Researcher: The target is dCTP deaminase: MILSDEEIKRLIEEKDLIKNFIDLDIQLQPASFDLTLAKVFEFESNGSLDFDNSERKIAERKEIEFKNDWVFLKEGSYLIMFNEIVKIPKDLIALVRPRSSLLRNGASIFSSLWDPGYEGRSLVLLVVFNENGIKLKKNARIAQMIFLKLEEESRKEYRGIYQKENV

The starting minibinder has 67 residues: NDNLTPQERLVVEMGEDLQDKIAMLQRYEQKARERGNPAKERFVRAFREQVEQEAAAHQAAMEQLQQ

Predicted starting complex, target first:
Amino acid sequence: MILSDEEIKRLIEEKDLIKNFIDLDIQLQPASFDLTLAKVFEFESNGSLDFDNSERKIAERKEIEFKNDWVFLKEGSYLIMFNEIVKIPKDLIALVRPRSSLLRNGASIFSSLWDPGYEGRSLVLLVVFNENGIKLKKNARIAQMIFLKLEEESRKEYRGIYQKENV
Amino acid sequence: NDNLTPQERLVVEMGEDLQDKIAMLQRYEQKARERGNPAKERFVRAFREQVEQEAAAHQAAMEQLQQ
């Protein structure tokens, strides 16, 4: 079951579901919560993945600074960080999707699932396919987070390396 | 259809967003092909194929809920 605005608001107040938002009334939608742009990074190294994470390497990143609150991103792949800190309870997962304005500018967000028990200031992949680029303003509402209730509470919690990231 | 709850409307919009992503990726894939950029064509195609799998799963889930 997808959470409604009243359920999201209740969990914000009672469980710190989402913190560091700019304006609750603007960002809270009927069945989602808008996330805002805090930082943009470009990739600076390769990375590696394996089965047991003993050889996992996360690519290095370099922050691209906003200039007069704007950043111009040419065609390419970037990491973006949201302002919001999310704390996912054991009975929820979360997903992120781009706002339609991003798609209409030839860019999109690609992300994975937010696990039960995750807490952090998250990053997602942004890909700019438009060869003319895109301008993004600091604090732009660029994505929406939705919350899905599990039928039963998870017996496992998120215990990955991103726990408490960027908090 | 027109009297959907906010949650039902969001689920419909998620499916539409996946189709919009596919259309955007198809356009940039075709542009890369036309410009003779096979590296970009393969890059964009990989994302399009992934989103198509997501769209098929979403559509199958929607059809089961409508039974």

Where do they meet?

Modeller: The binder's two helices cover target strand residues Phe110 and Val127 and the neighbouring loop residue Phe129. Helix 1 extends past the target's Arg97 to Ile2, while the target's Glu75 and Glu131 offer salt bridges. Every structure here is computed, and every binding outcome is a prediction from a modelled interface, not a measurement.

Researcher: Does the binder bind better with K21A+R35D?

Modeller: No, it is predicted to bind worse. In helix 1, Lys21 touches the target's Pro98 and Leu103 and hydrogen-bonds to its Ile109 backbone, while Arg35 pairs with target Glu131. No reliable pose emerges. Alanine loses the bonding group and aspartate may repel Glu131, so either could be responsible.

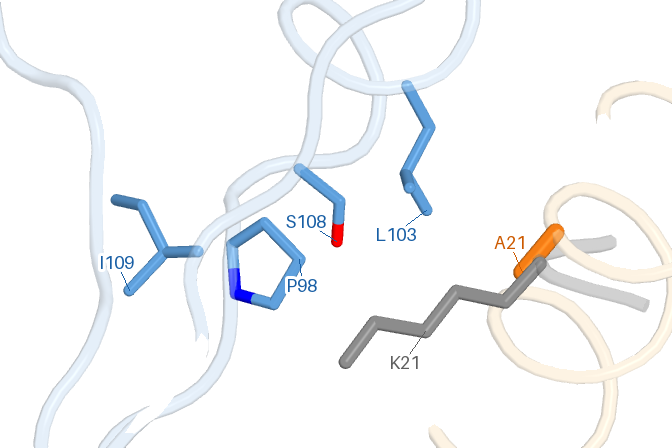
K21A is shown with the old side chain gray, the new one orange, and target Pro98, Leu103, Ser108 and Ile109 blue. These views use one predicted model apiece and draw its polar contacts as dashes; the text counts only contacts that most of the models share.

Researcher: Predict the outcome of M14E+M24L on complex formation.

Modeller: It is predicted to be strongly disfavoured. Along helix 1, Met14 rests on target Ile146, and Met24 on target Gly106 and Phe129. The variant cannot be placed with confidence. A charge beside isoleucine may be costly, or branched leucine may fit less well than flexible methionine.

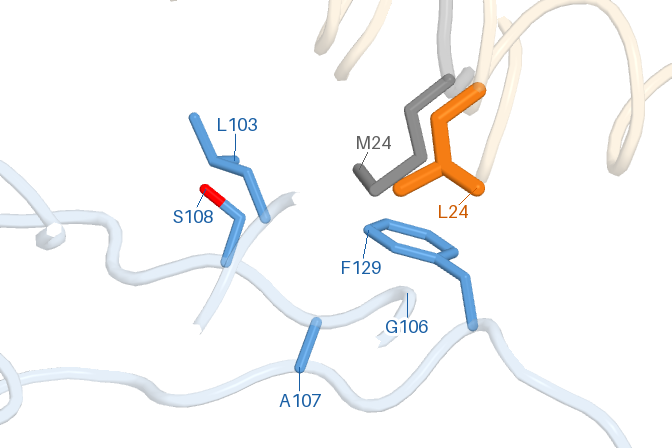
M24L is shown with target Leu103, Gly106 and Phe129.

Researcher: Tell me what K21E+F47Y does to affinity.

Modeller: It sharply lowers predicted affinity, leaving no dependable pose. The binder's Phe47, in helix 2, lies against target Phe110, Val127 and Phe129, where a hydroxyl might be buried without a partner. Glutamate also cannot donate Lys21's hydrogen bond to the target backbone.

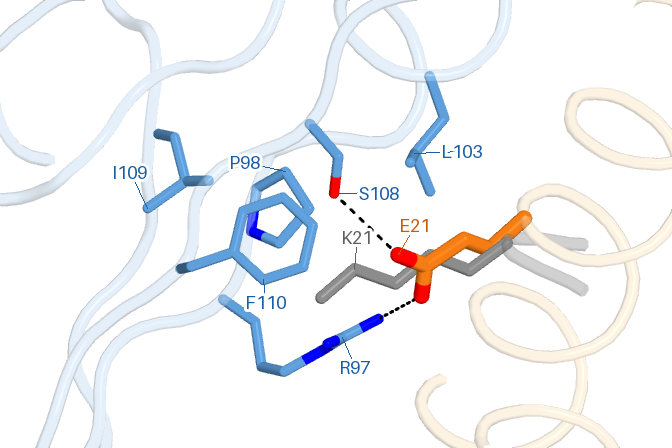
K21E is shown with target Arg97, Pro98, Leu103 and Ile109.

Researcher: Does E13W+Y28L weaken binding?

Modeller: Yes, greatly, in the prediction. Helix 1 gives up Glu13's salt bridge to target Arg97 and Tyr28's ring against target Gly106, Phe129 and Asn130. The new arrangement is uncertain, and either loss could matter.

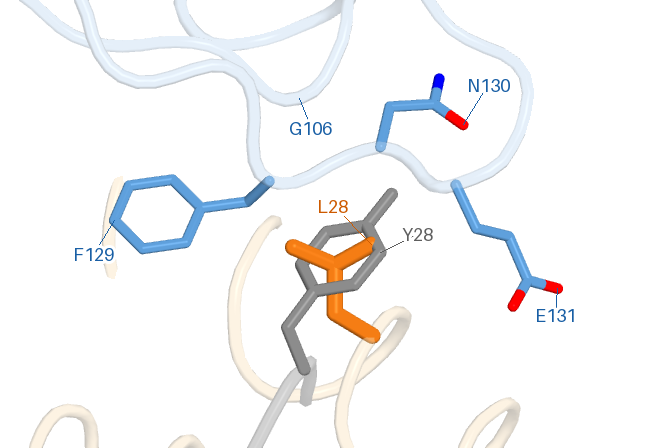
Y28L is shown with target Gly106, Phe129, Asn130 and Glu131.

Researcher: What's the effect of K40S on binding?

Modeller: Negative, as modelled. Lys40 in helix 2 forms a salt bridge with target Glu75 and a hydrogen bond to the backbone of target Phe129. There is no trustworthy new pose, but serine is probably too short for either interaction.

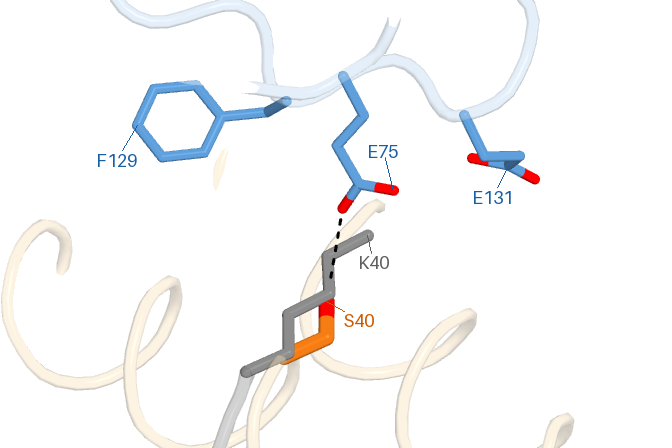
K40S is shown with target Glu75, Phe129 and Glu131.

Researcher: Does the binder bind better with Q7Y+D17E+F43S?

Modeller: No, predicted binding is worse. Binder position 7 loses its hold on target Ile2, and position 43 on target Val127. Glu17 keeps the salt bridge to target Arg97, but Glu13 loses its own, and Leu10 leaves target Ile146. A new bridge from binder Asp20 to target Arg104 apparently does not compensate.

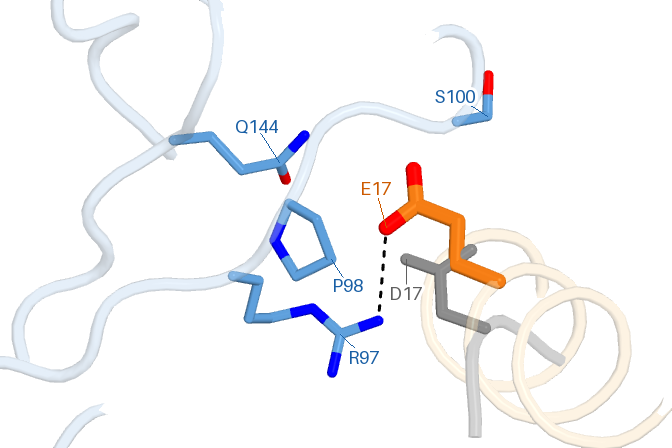
D17E is shown with target Arg97, Pro98, Ser100 and Gln144.

Researcher: Predict how V51L affects complex formation.

Modeller: It is expected to be disfavoured. Val51 in helix 2 only grazes target Phe110, and the variant has no convincing pose. Leucine might crowd this spot, though the contacts do not settle the cause.

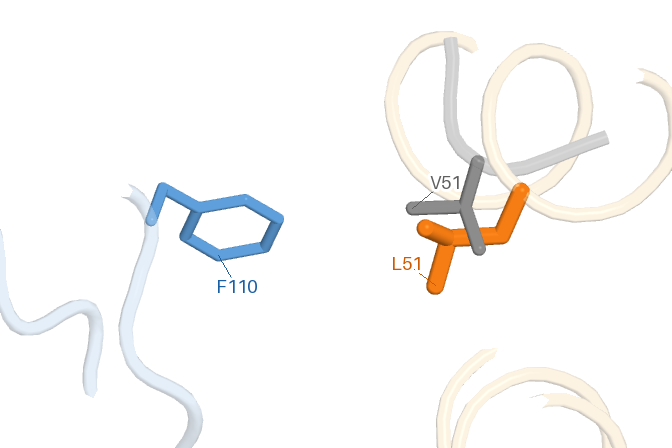
V51L is shown with target Phe110.

Researcher: Tell me what K21Q+R35Q does to affinity.

Modeller: It raises predicted affinity, and this design replaces the start as the current lead. Gln21 stays against target Leu103 and hydrogen-bonds to target Ser108 instead of the Ile109 backbone. Gln35 only brushes target Glu131, giving up the salt bridge. A neutral amide may suit position 21, near the target's positive Arg97, but neither replacement is tested alone.

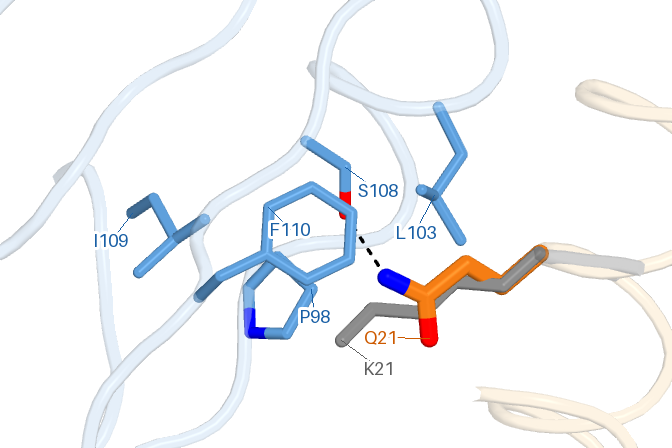
K21Q is shown with target Pro98, Leu103, Ser108 and Ile109.

Researcher: Does F47W weaken binding?

Modeller: Yes, a large loss is predicted. In the current lead, Phe47 nestles among target Phe110, Leu125, Val127 and Phe129. Tryptophan yields no reliable pose, suggesting its larger ring does not fit this hydrophobic patch.

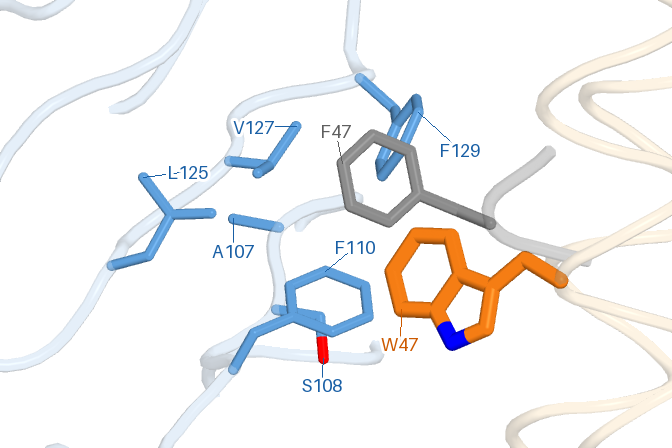
F47W is shown with target Phe110, Leu125, Val127 and Phe129.

Researcher: What's the effect of V44T?

Modeller: Positive for predicted binding, so it joins the current lead. Both side chains reach target Phe129 from helix 2, threonine keeping valine's branched shape while adding a hydroxyl. Elsewhere, binder Asp17 gains a backbone hydrogen bond with target Arg97. The local contacts do not explain the gain.

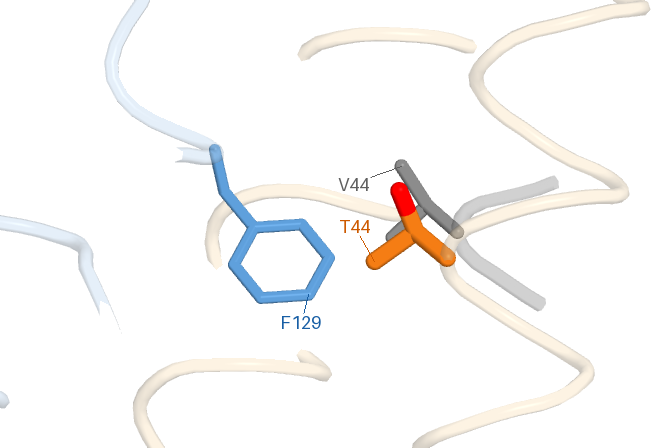
V44T is shown with target Phe129.

Researcher: Does the binder bind better with Q7M+M14N+Q35K?

Modeller: No, it is predicted to bind far worse, with no settled pose. The binder's Gln7 touches target Met1 and Ile2 and hydrogen-bonds to the Ile2 backbone, whereas its Met14 and Gln35 merely skim target Leu95 and Glu131, respectively. Losing Gln7's amide is a plausible cause, but this step cannot separate the three.

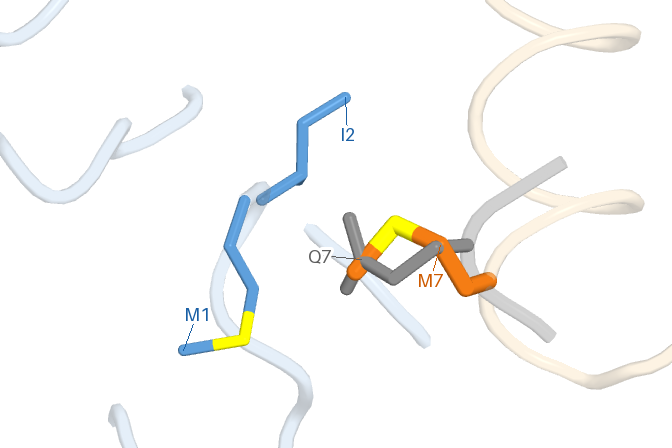
Q7M is shown with target Met1 and Ile2.

Researcher: Predict the outcome of Q7F on complex formation.

Modeller: It is predicted to be strongly disfavoured. Phenylalanine still touches target Ile2, but loses the hydrogen bond there and the contact with target Met1. Binder Asp17's backbone bond with target Arg97 also goes. Hydrophobic contact seems a poor substitute for glutamine's polar anchor.

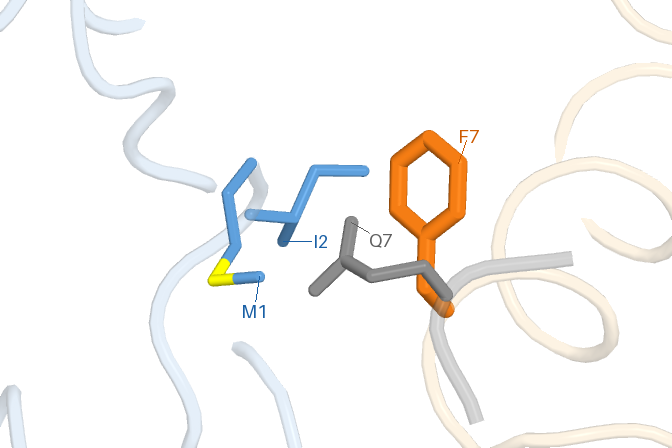
Q7F is shown with target Met1 and Ile2.

Researcher: Tell me what D17H+L65M does to affinity.

Modeller: It raises computed affinity, and both replacements enter the current lead. In place of Asp17's backbone bond, His17 lies against target Arg97, Pro98 and Leu103, hydrogen-bonding to Arg97 and the Pro98 backbone. Position 65 in helix 2 has no lasting target contact either way, so histidine is the likelier contributor, though it is not isolated.

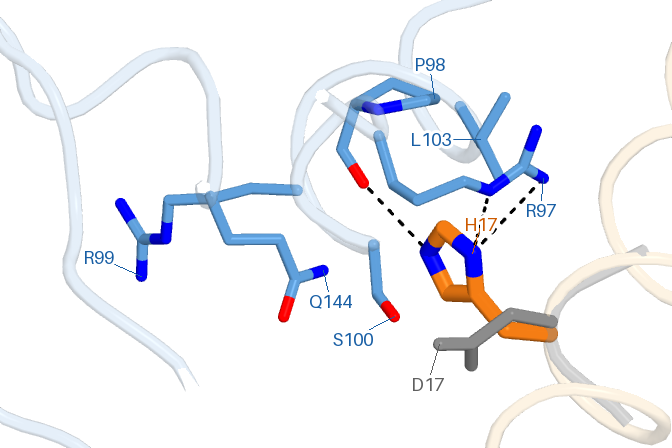
D17H is shown with target Arg97, Pro98 and Leu103.

Researcher: Does V11L+H17G+A46G weaken binding?

Modeller: No, it strengthens predicted binding, and all three carry forward. Leu11 in helix 1 settles against target Ile2, which valine hardly reaches. Gly17 loses histidine's contacts but makes a backbone hydrogen bond with target Arg97, while binder position 46 stays off the interface. Better packing at 11 may outweigh the losses, but the individual effects are unknown.

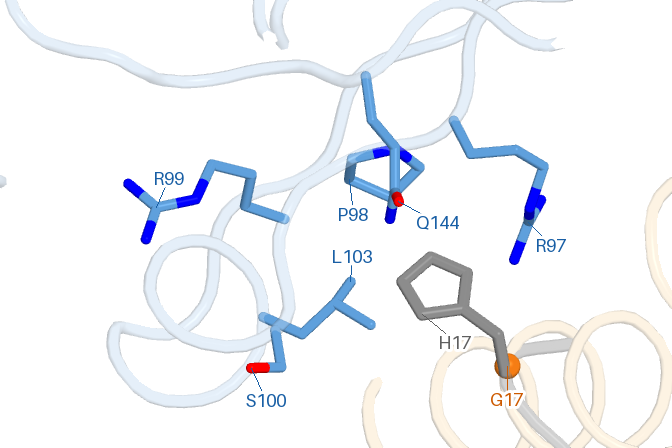
H17G is shown with target Arg97, Pro98 and Leu103.

Researcher: What's the effect of L10M+Q21A?

Modeller: Negative, and strongly so in the prediction. Binder position 10 keeps target Ala31 but loses Ile2. Ala21 still touches target Leu103 but lacks glutamine's hydrogen bonds to target Arg97 and Ser108. The binder's Gly17 and Lys40 also lose hydrogen bonds, and its Met24 leaves target Leu103. That suggests a wider loosening, although binder Met14 gains contact with target Ile146.

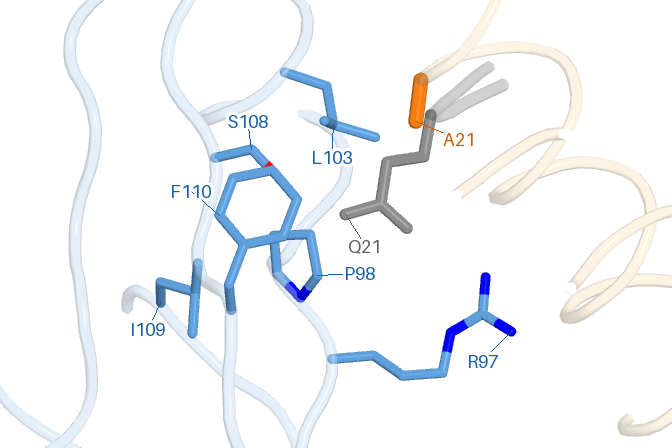
Q21A is shown with target Arg97, Leu103 and Ser108.

Researcher: Does the binder bind better with L18K+F43V?

Modeller: No, modelled binding is far worse. The binder's Leu18 leans on target Arg97 and its Phe43 covers target Val127 and Phe129, but neither replacement keeps a steady contact. Binder Gly17 and Gln21 lose their bonds to Arg97, while Met14 gains target Ile146. Lysine may be repelled by the arginine, and valine may be too short.

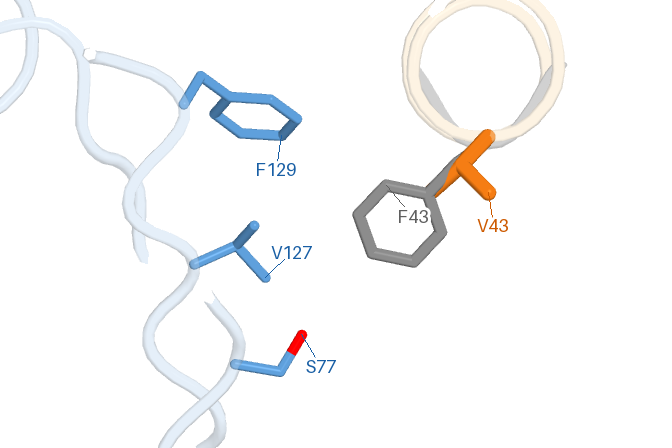
F43V is shown with target Ser77, Val127 and Phe129.

Researcher: Which design comes out best overall?

Modeller: The one carrying V11L+D17G+K21Q+R35Q+V44T+A46G+L65M, which is predicted to bind far better than the start and has a confidently modelled interface: NDNLTPQERLLVEMGEGLQDQIAMLQRYEQKAREQGNPAKERFTRGFREQVEQEAAAHQAAMEQMQQ

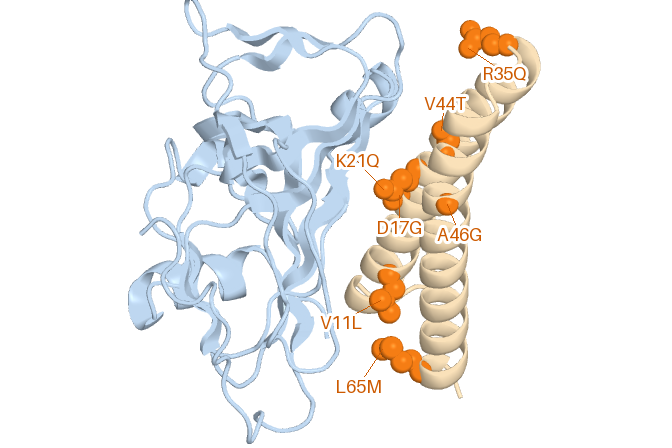
The final complex is shown with the target pale blue, the binder pale orange, and side chains that differ from the start as orange spheres.

Researcher: What does this target want from a binder?

Modeller: The predictions favour a closely fitted, largely hydrophobic cover over target Phe110, Leu125, Val127 and Phe129, supplied by binder Met24, Leu25, Tyr28, Phe43 and Phe47, with threonine at 44. Beside it, the binder's long, positive Lys31 and Lys40 meet target Glu131 and Glu75. Around target Arg97, they favour neutral binder residues: Leu18 for packing, Gln21 for hydrogen bonds, and a backbone bond from 17, where glycine suffices. At target Ile2, they favour the binder's Gln7 amide, supported by Leu10 and Leu11.

Single replacements argue against tryptophan at binder position 47, leucine at 51, serine at 40 and phenylalanine at 7. Combined steps suggest, less firmly, avoiding small residues at 43, positive charge at 18, and alanine or glutamate at 21.